Shaping a Nanobody Against a Helical Face of ParE

A surface that mixes exposed hydrocarbon with acidic and polar groups poses a double problem: a binder must cover the greasy parts without stranding the polar ones away from water or a hydrogen-bonding partner. The largely helical site considered here, on the plasmid stabilization system protein ParE from Sphingobacteriaceae, is such a surface. All structures and binding effects that follow are inferred by computation, and none has been measured.

Target sequence: MSLPILWTDEAKETFDNTLIQIEHKWGTSSAAKFVSQANRTLNTITLQPYLFKASYTSNVRQAFITKQTSMFYEVHSTYIAVLFFWDNRQEPIL

Starting nanobody: QVQLQESGGGLVQSGGSLRLSCAASRNIDSMFMVGWYRQAPGNQRELVASIYMFGMTKYVDSVKGRFTISRDIAENTVYLQMNSLNPEDTAVYYCKGGEYRNGDVETYWGKGTQVTVSS

A model of the two together, with the target as the first chain:
Amino acid sequence: MSLPILWTDEAKETFDNTLIQIEHKWGTSSAAKFVSQANRTLNTITLQPYLFKASYTSNVRQAFITKQTSMFYEVHSTYIAVLFFWDNRQEPIL
Amino acid sequence: QVQLQESGGGLVQSGGSLRLSCAASRNIDSMFMVGWYRQAPGNQRELVASIYMFGMTKYVDSVKGRFTISRDIAENTVYLQMNSLNPEDTAVYYCKGGEYRNGDVETYWGKGTQVTVSS
């Protein structure tokens, strides 16, 4: 039985910001591809929550959506929390 | 297939207001973006305003502060409130939607609604 996915407010905001940036720079087709890849990654983590390695001190895990974009998430006993999306070329905040 | 139907266009005097509606044939909460585009005769179709999956919006500079995009999920409708209209806003306005469904990406266009702003 897979765990439900819950989105934080920051995850929603950074997802939309990423989508806007991709569409602006590369067009609607590229933005749609990003959405498709994010959905595939979410499906993967519901089946294999621990597939992506956690940071050295926490339950926070980094899933690569594309070469340029990661999704950070946590696995909890009853749900998976999507925390934020991040441009991999920027300085890490966490 | 999603059908998008625009309404609310018409003739208005400069300085006036119009509210455009884009009604979708089913749930718009599955759309990763819905946008308003416009095309004046002899010009290319240009983005006016868009709203994204979680509600963030983007506007072209020429309409910032005058136009507002919004959505009503319960009514499956996206709106464009257009205030302080001027003759340069005259165009056919089109609604565009992008949806991820069944592993595929689909985009939809409405047929357009004419907005004419007289001086």
């Amino acid at each position: 039985m897979s765990l439900p996915i819950l989105w934080t407010d920051e995850a929603k905001e950074t997802f939309d910001n990423t989508l806007i940036q991709i569409e602006h720079k590369w067009g609607t087709s590229s933005a749609a591809k990003f959405v498709s890849q994010a959905n595939r990654t979410l499906n993967t983590i519901t089946l294999q929550p621990y597939l992506f390695k956690a940071s050295y001190t926490s339950n926070v895990r980094q899933a690569f959506i594309t070469k340029q974009t990661s999704m950070f998430y946590e696995v909890h006993s009853t749900y998976i929390a999507v925390l934020f999306f991040w441009d991999n070329r920027q300085e890490p905040i966490l | 297939q999603v059908q998008l139907q625009e309404s609310g266009g018409g003739l208005v005097q400069s300085g006036g207001s119009l509210r455009l509606s884009c009604a979708a044939s089913r749930n718009i909460d599955s759309m990763f973006m819905v946008g308003w585009y416009r095309q004046a005769p002899g010009n290319q179709r240009e983005l006016v305003a868009s709203i994204y999956m979680f509600g963030m919006t983007k506007y072209v500079d020429s309409v910032k502060g005058r136009f507002t995009i919004s959505r009503d999920i319960a009514e499956n409708t996206v709106y464009l409130q257009m205030n302080s209209l001027n003759p340069e806003d005259t165009a056919v306005y089109y609604c565009k939607g992008g949806e991820y469904r069944n592993g595929d990406v689909e985009t939809y266009w409405g047929k357009g609604t004419q907005v004419t702003v007289s001086s």

Residues are numbered sequentially along each chain, not by an antibody scheme. Every change is made in the nanobody, and each trial is compared with the running best, initially the starting design.

Trial 1 combines Phe54Asn and Met56Tyr in the CDR2 loop with Val105Asp in CDR3. Phe54 lies against target Trp7, Lys12, Phe15 and Asp16, Met56 against target Glu13, Asp16, Asn17 and Ile20, and Val105 against target Ala32. The modelled interaction gets much weaker, and no reliable pose emerges. Replacing two hydrophobic side chains with polar ones is a plausible cause, though the three effects cannot be separated.

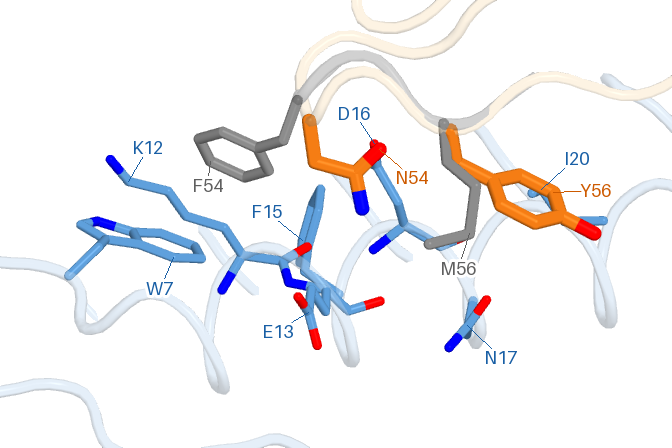
Phe54Asn and Met56Tyr laid onto the earlier pose near target Trp7, Phe15, Asp16 and Ile20, with old side chains gray, new ones orange and target residues blue. Only one of the repeated predictions is pictured each time, with dashes for its possible hydrogen bonds; the text counts only contacts that most of the models share.

Trial 2 makes Gly55Arg in CDR2, where the glycine backbone hydrogen-bonds to target Asp16. The change is computed to be unfavorable. The bond survives, and binder Phe32 and Lys96 even gain packing on target Ala31 and Thr28, respectively, so the contacts do not explain the result. The loop may need a backbone shape that glycine adopts most easily.

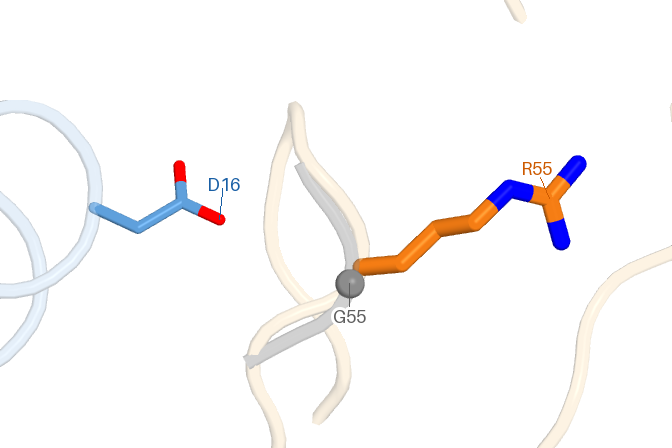
Gly55Arg beside target Asp16.

Trial 3 introduces Tyr100Asp in CDR3, replacing a ring that rests on target Val35, Ser36 and Asn39. The variant outperforms in silico and becomes the running best. Asp100 keeps only Ser36, while binder Phe32 gains target Ala31 and Lys96 packs against target Thr28. A smaller residue may let the binder settle better, although trial 2 shows the same gains without benefit.

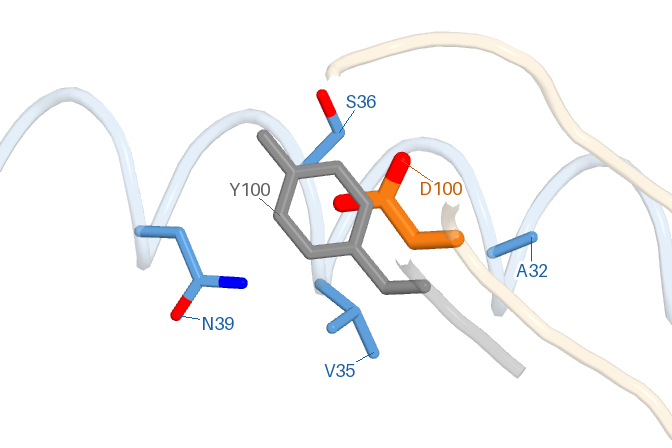
Tyr100Asp near target Val35, Ser36 and Asn39.

Trial 4 tests Met53Arg in CDR2. The methionine touches target Phe15, and its backbone bonds to target Asp16. The change is predicted to be neutral and is not kept. Arginine preserves both contacts, probably because its long aliphatic stem can stand in for methionine, though binder Phe32 loses target Ala31.

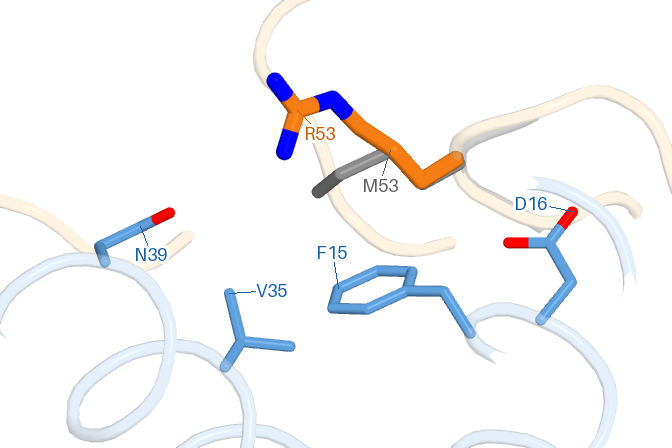
Met53Arg near target Phe15 and Asp16.

Trial 5 makes Phe54Tyr, adding a hydroxyl to the ring that sits among target Trp7, Lys12, Phe15 and Asp16. The variant underperforms in silico. Tyrosine retains all four contacts and the backbone bond to Asp16, but binder Met56 slips off target Ile20. Any cost may therefore lie in the surrounding loop more than in the ring itself.

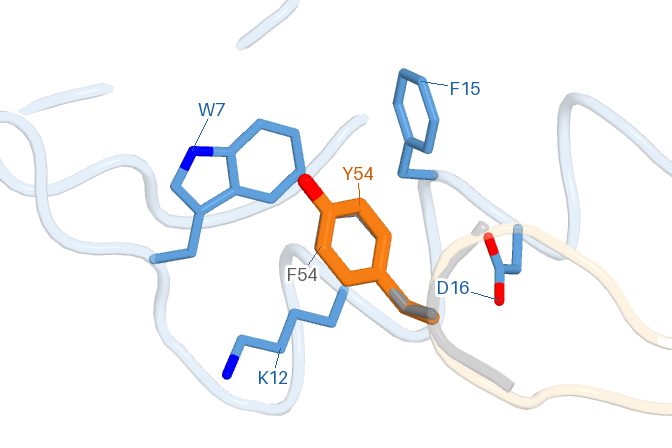
Phe54Tyr among target Trp7, Lys12, Phe15 and Asp16.

Trial 6 brings together Tyr52Leu, Phe54Thr and Val105Thr. Tyr52, in CDR2, covers target Asp16, Leu19 and Ile20 and hydrogen-bonds to target Glu23, while Phe54 and Val105 touch the Trp7 patch and Ala32. The combination is predicted to be strongly deleterious, and the binder cannot be placed with confidence. Losing two aromatic rings at once probably strips away too much packing.

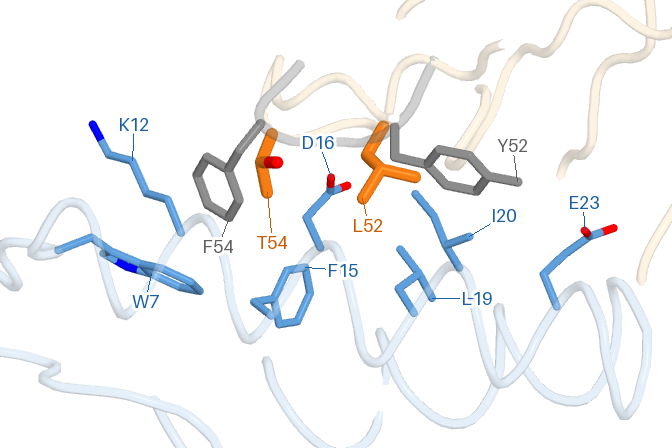
Tyr52Leu and Phe54Thr with target Trp7, Phe15, Asp16, Leu19, Ile20 and Glu23.

Trial 7 combines Phe54Leu with Asp100Arg and Gly103Glu in CDR3. Beforehand, Phe54 occupies the Trp7 patch, Asp100 rests on target Ser36, and Gly103 grazes the same serine. The set is computed to be highly unfavorable. The binder moves to another pose, with Arg100 against target Glu74 and with Leu54 and Glu103 just brushing target Ser55 and Tyr79. No one change can be blamed for the move.

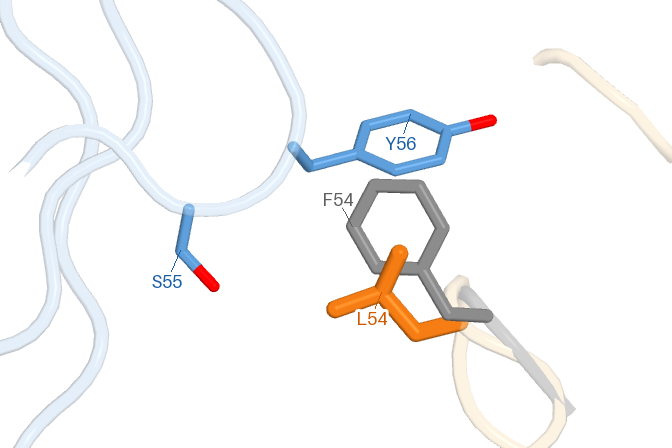
Phe54Leu near target Ser55 and Tyr56, with the earlier binder laid onto the variant's pose.

Trial 8 makes Tyr52Asn alone, at the ring that spans target Asp16, Leu19, Ile20 and Glu23. The modelled interaction becomes far weaker, with no dependable pose. Asparagine can form hydrogen bonds, but it is probably too short and polar to cover the two aliphatic residues and still reach Glu23.

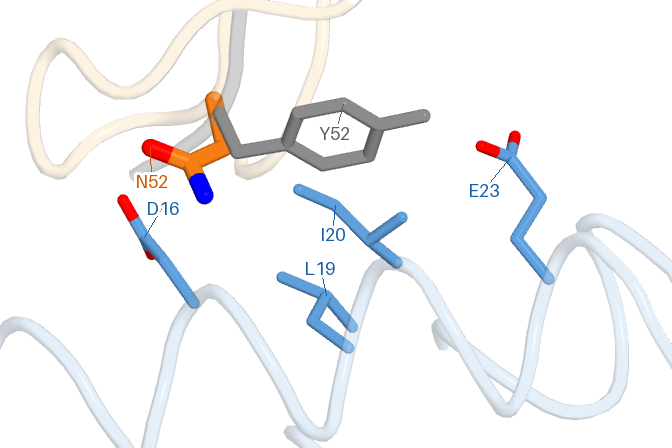
Tyr52Asn laid onto the earlier pose beside target Asp16, Leu19, Ile20 and Glu23.

Trial 9 places Phe54His against target Trp7, Lys12, Phe15 and Asp16, the partners of the phenyl ring. This is predicted to be deleterious. Histidine keeps those contacts and adds a hydrogen bond to Asp16, but the backbone of binder Met53 loses its own bond to that aspartate. The smaller, more polar ring may both disturb the backbone network and suit the aromatic patch less well.

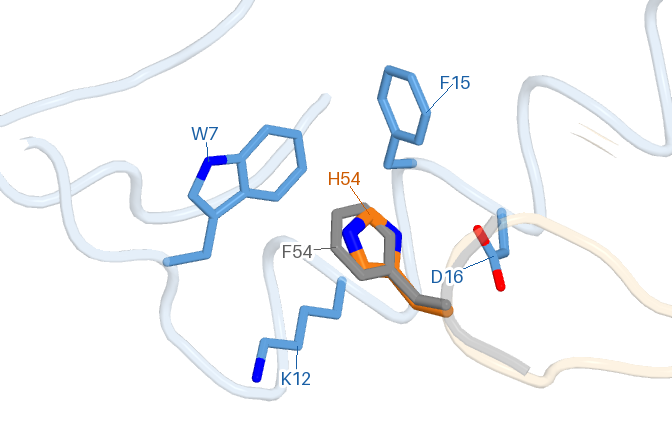
Phe54His among target Trp7, Lys12, Phe15 and Asp16.

Trial 10 makes Met33Ser in CDR1, where methionine only skims target Glu23. The change is computed to be favorable and joins Tyr100Asp in the running best. Serine is equally distant from real contact, but binder Asp100 gains target Val35 while Met56 loses target Ile20. The benefit is presumably indirect, perhaps because less bulk lets the loops reseat.

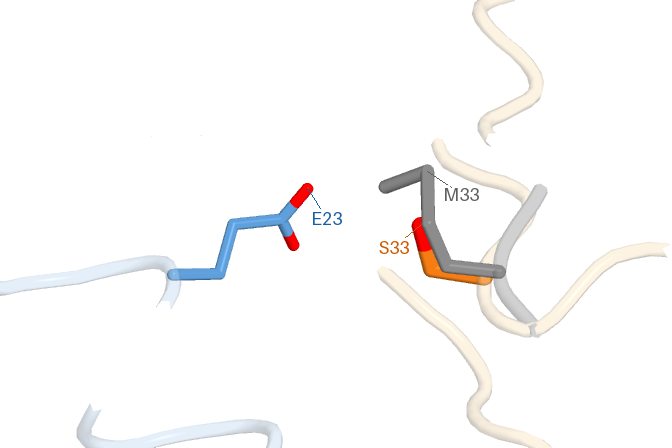
Met33Ser near target Glu23.

Trial 11 combines Phe32Tyr in CDR1 with Gly98Thr and Val105Leu in CDR3. Phe32 nestles among target Leu19, Thr28, Ala31, Ala32 and Val35, Gly98 grazes Thr28, and Val105 now covers target Thr28, Ser29 and Ala32. The variant underperforms in silico. Tyr32 trades packing on Thr28 for a bond to its backbone, Thr98 makes no lasting contact, and Leu105 loses Ser29. Binder Met56 regains Ile20, but Lys96 loses its hydrogen bond to Thr28. Three larger side chains may crowd this corner.

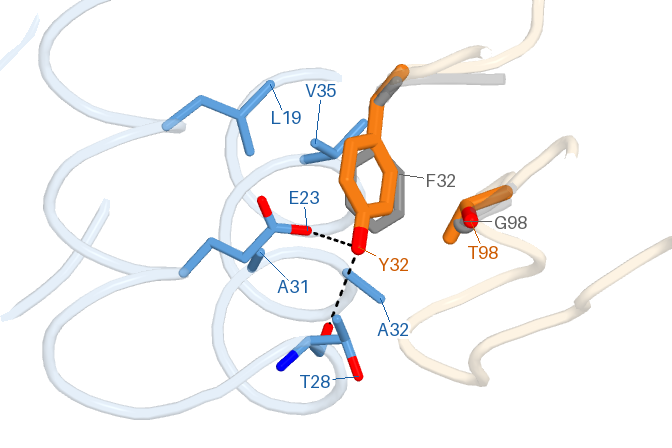
Phe32Tyr and Gly98Thr near target Leu19, Thr28, Ala31, Ala32 and Val35.

Trial 12 repeats Phe54Tyr, at the ring facing target Trp7, Lys12, Phe15 and Asp16, now with Ser33 present. The predicted effect is neutral, and Phe54 stays. The ring's contacts persist, and binder Asp100 gains a bond to the backbone of target Ser36. The contrast with trial 5 suggests that tolerance of the hydroxyl depends on context.

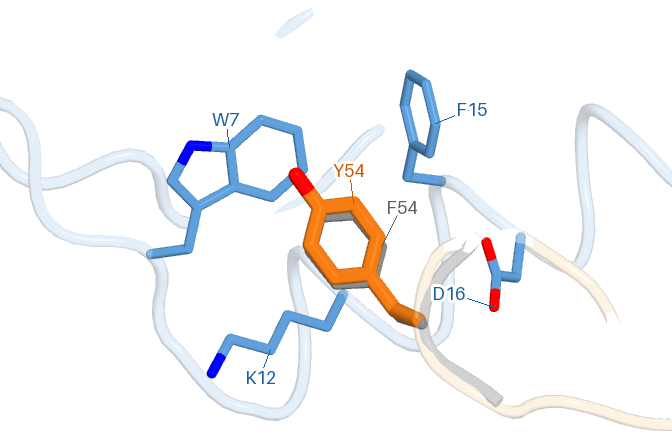
Phe54Tyr beside target Trp7, Lys12, Phe15 and Asp16.

Trial 13 makes Gly103Pro, at a glycine whose backbone now hydrogen-bonds to target Ser36. The change is computed to be severely unfavorable. Pro103 has no stable contact with the target, and binder Val105 leaves target Ala32. Proline lacks an amide hydrogen and restricts the backbone, either of which could upset this part of CDR3.

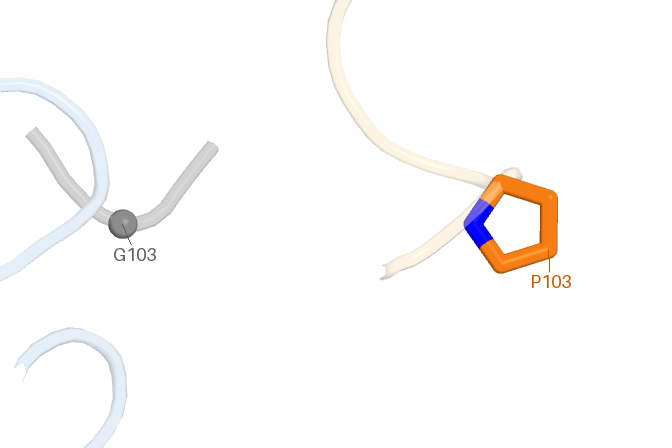
Gly103Pro with the earlier binder laid onto the variant's pose and no target residue close enough to draw.

Trial 14 joins Phe54Trp, Gly103Thr and Val105Ser, altering the contacts with the target's Trp7 patch, Ser36, and the group of Thr28, Ser29 and Ala32, respectively. The variant underperforms badly in silico and yields no trustworthy pose. The indole may be too large, or CDR3 may suffer from losing its glycine and valine; the trial cannot tell these apart.

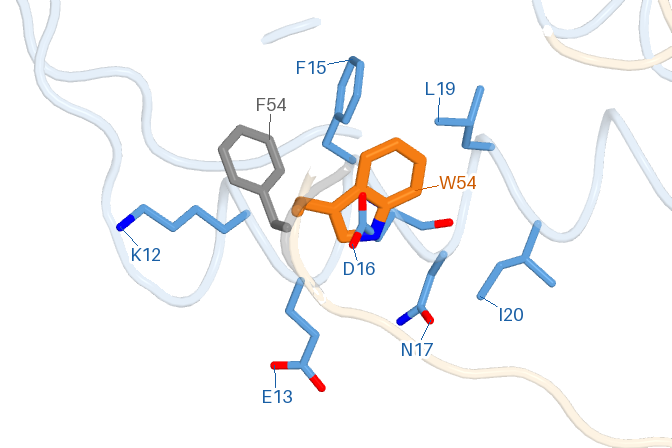
Phe54Trp laid onto the earlier pose near target Lys12, Phe15, Asp16 and Leu19.

Trial 15 combines Met56Gly with Gly98Ala and Asn102Lys in CDR3. Met56 touches target Glu13, Asp16 and Asn17, while Gly98 and Asn102 merely brush target Thr28 and Ser36. The modelled interaction gets stronger, and all three changes enter the running best. Gly56 gives up the side-chain packing but keeps the backbone bond to Asp16, and Ala98 and Lys102 remain marginal contacts. The methionine side chain appears dispensable, but the contacts do not reveal which change helps.

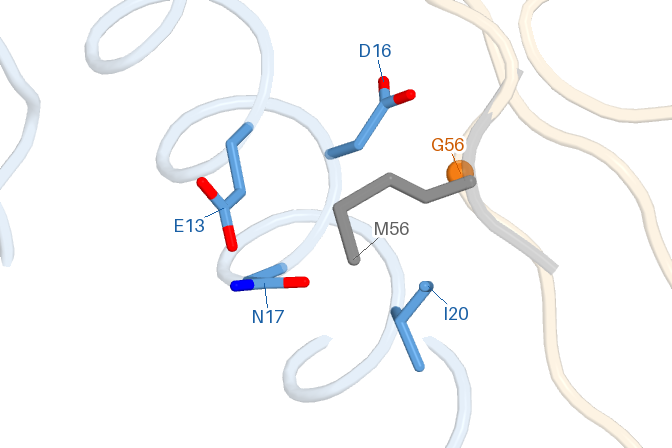
Met56Gly near target Glu13, Asp16, Asn17 and Ile20.

Trial 16 makes Tyr52Glu, replacing the ring that covers target Asp16, Leu19 and Ile20 and bonds to Glu23. The change is predicted to be deleterious. Glu52 still touches Asp16 and Ile20, but loses Leu19 and sets a negative charge near Glu23, which now forms a salt bridge with binder Lys96. As with asparagine, lost ring packing is a likely cost, here compounded by repulsion.

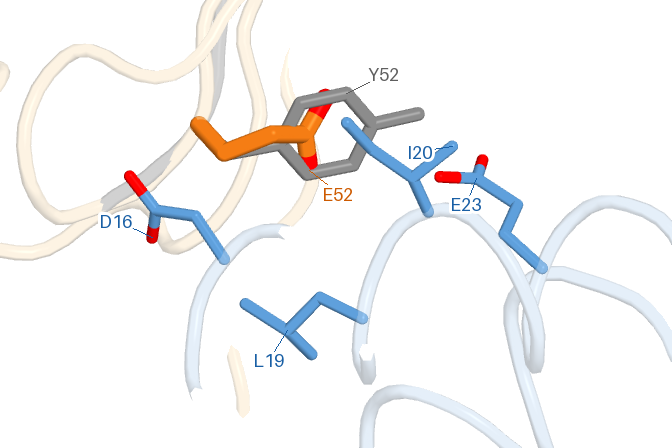
Tyr52Glu beside target Asp16, Leu19, Ile20 and Glu23.

Trial 17 combines Phe54Asn with Lys96His and Asp100Ser in CDR3. Phe54 covers the Trp7 patch, Lys96 bonds to target Thr28, and Asp100 now lies along target Ala32, Val35 and Ser36. The modelled interaction weakens sharply, leaving no credible pose. Phe54Asn, shared with trial 1, is a natural suspect, although neither trial isolates it.

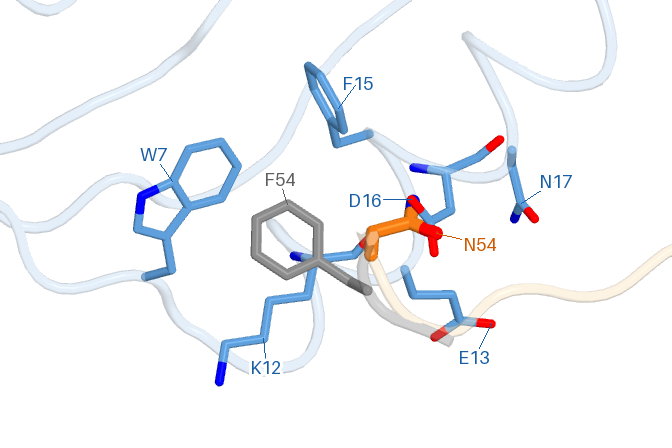
Phe54Asn laid onto the earlier pose near target Trp7, Lys12, Phe15 and Asp16.

Trial 18 returns to Phe54Tyr, with Gly56 now nearby and the phenyl ring still on target Trp7, Lys12, Phe15 and Asp16. The variant performs about equally in silico and is set aside. Contacts are unchanged, suggesting that the patch accepts the hydroxyl but gains nothing from it.

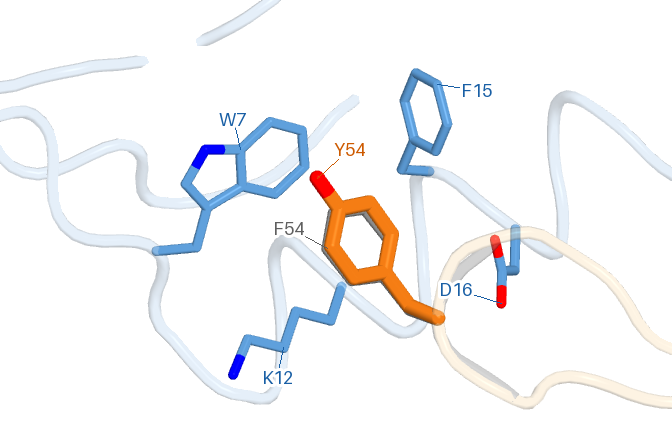
Phe54Tyr with target Trp7, Lys12, Phe15 and Asp16.

Trial 19 makes Arg101Asn, Lys102Asn and Val105Ala in CDR3. Arg101 has no persistent target contact, Lys102 skims target Ser36, and Val105 covers target Thr28, Ser29 and Ala32. Together they are predicted to be neutral and are not adopted. Asn101 stays clear of the target, Asn102 brushes Ser36 and Arg40, and Ala105 keeps only Thr28. Binder Lys96 gains a salt bridge with target Glu23, which may offset the lost packing.

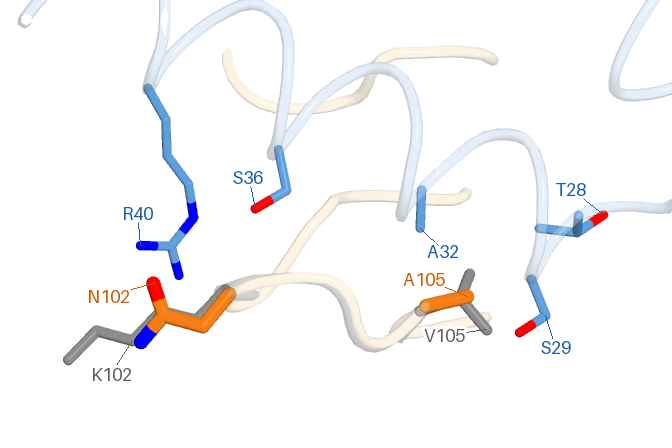
Val105Ala and Lys102Asn near target Thr28, Ser29, Ala32, Ser36 and Arg40.

The overall best is the design from trial 15, carrying Met33Ser, Met56Gly, Gly98Ala, Tyr100Asp and Asn102Lys. It far outperforms the starting nanobody in silico, and its interface is predicted with confidence.

Final nanobody: QVQLQESGGGLVQSGGSLRLSCAASRNIDSMFSVGWYRQAPGNQRELVASIYMFGGTKYVDSVKGRFTISRDIAENTVYLQMNSLNPEDTAVYYCKGAEDRKGDVETYWGKGTQVTVSS

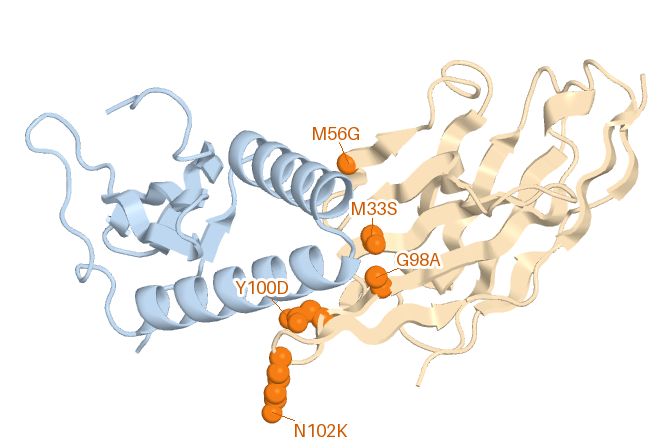
The whole final complex, with the target pale blue, the binder pale orange and the side chains that differ from the start as orange spheres.

For this target, the predictions favor aromatic side chains on the hydrophobic patches. Binder Tyr52 covers target Leu19 and Ile20 while bonding to Glu23, and Phe54 lies against target Trp7 and Phe15, where tyrosine is at best equivalent. Phe32 sits among target Leu19, Ala31, Ala32 and Val35, although it is never varied alone. The backbone of binder residues 53 to 56 hydrogen-bonds to target Asp16, with glycine preferred over arginine at 55 and either methionine or arginine accepted at 53. In CDR3, Lys96 and the Gly103 backbone bond to target Thr28 and Ser36, with Val105 packing nearby.

Elsewhere the predictions favor less bulk: serine at binder position 33, aspartate at 100 and, as part of a group of changes, glycine at 56. They disfavor a small polar or acidic residue at 52, histidine at 54 and proline at 103, and every combination that removes the aromatic ring at 54 is computed to be highly unfavorable.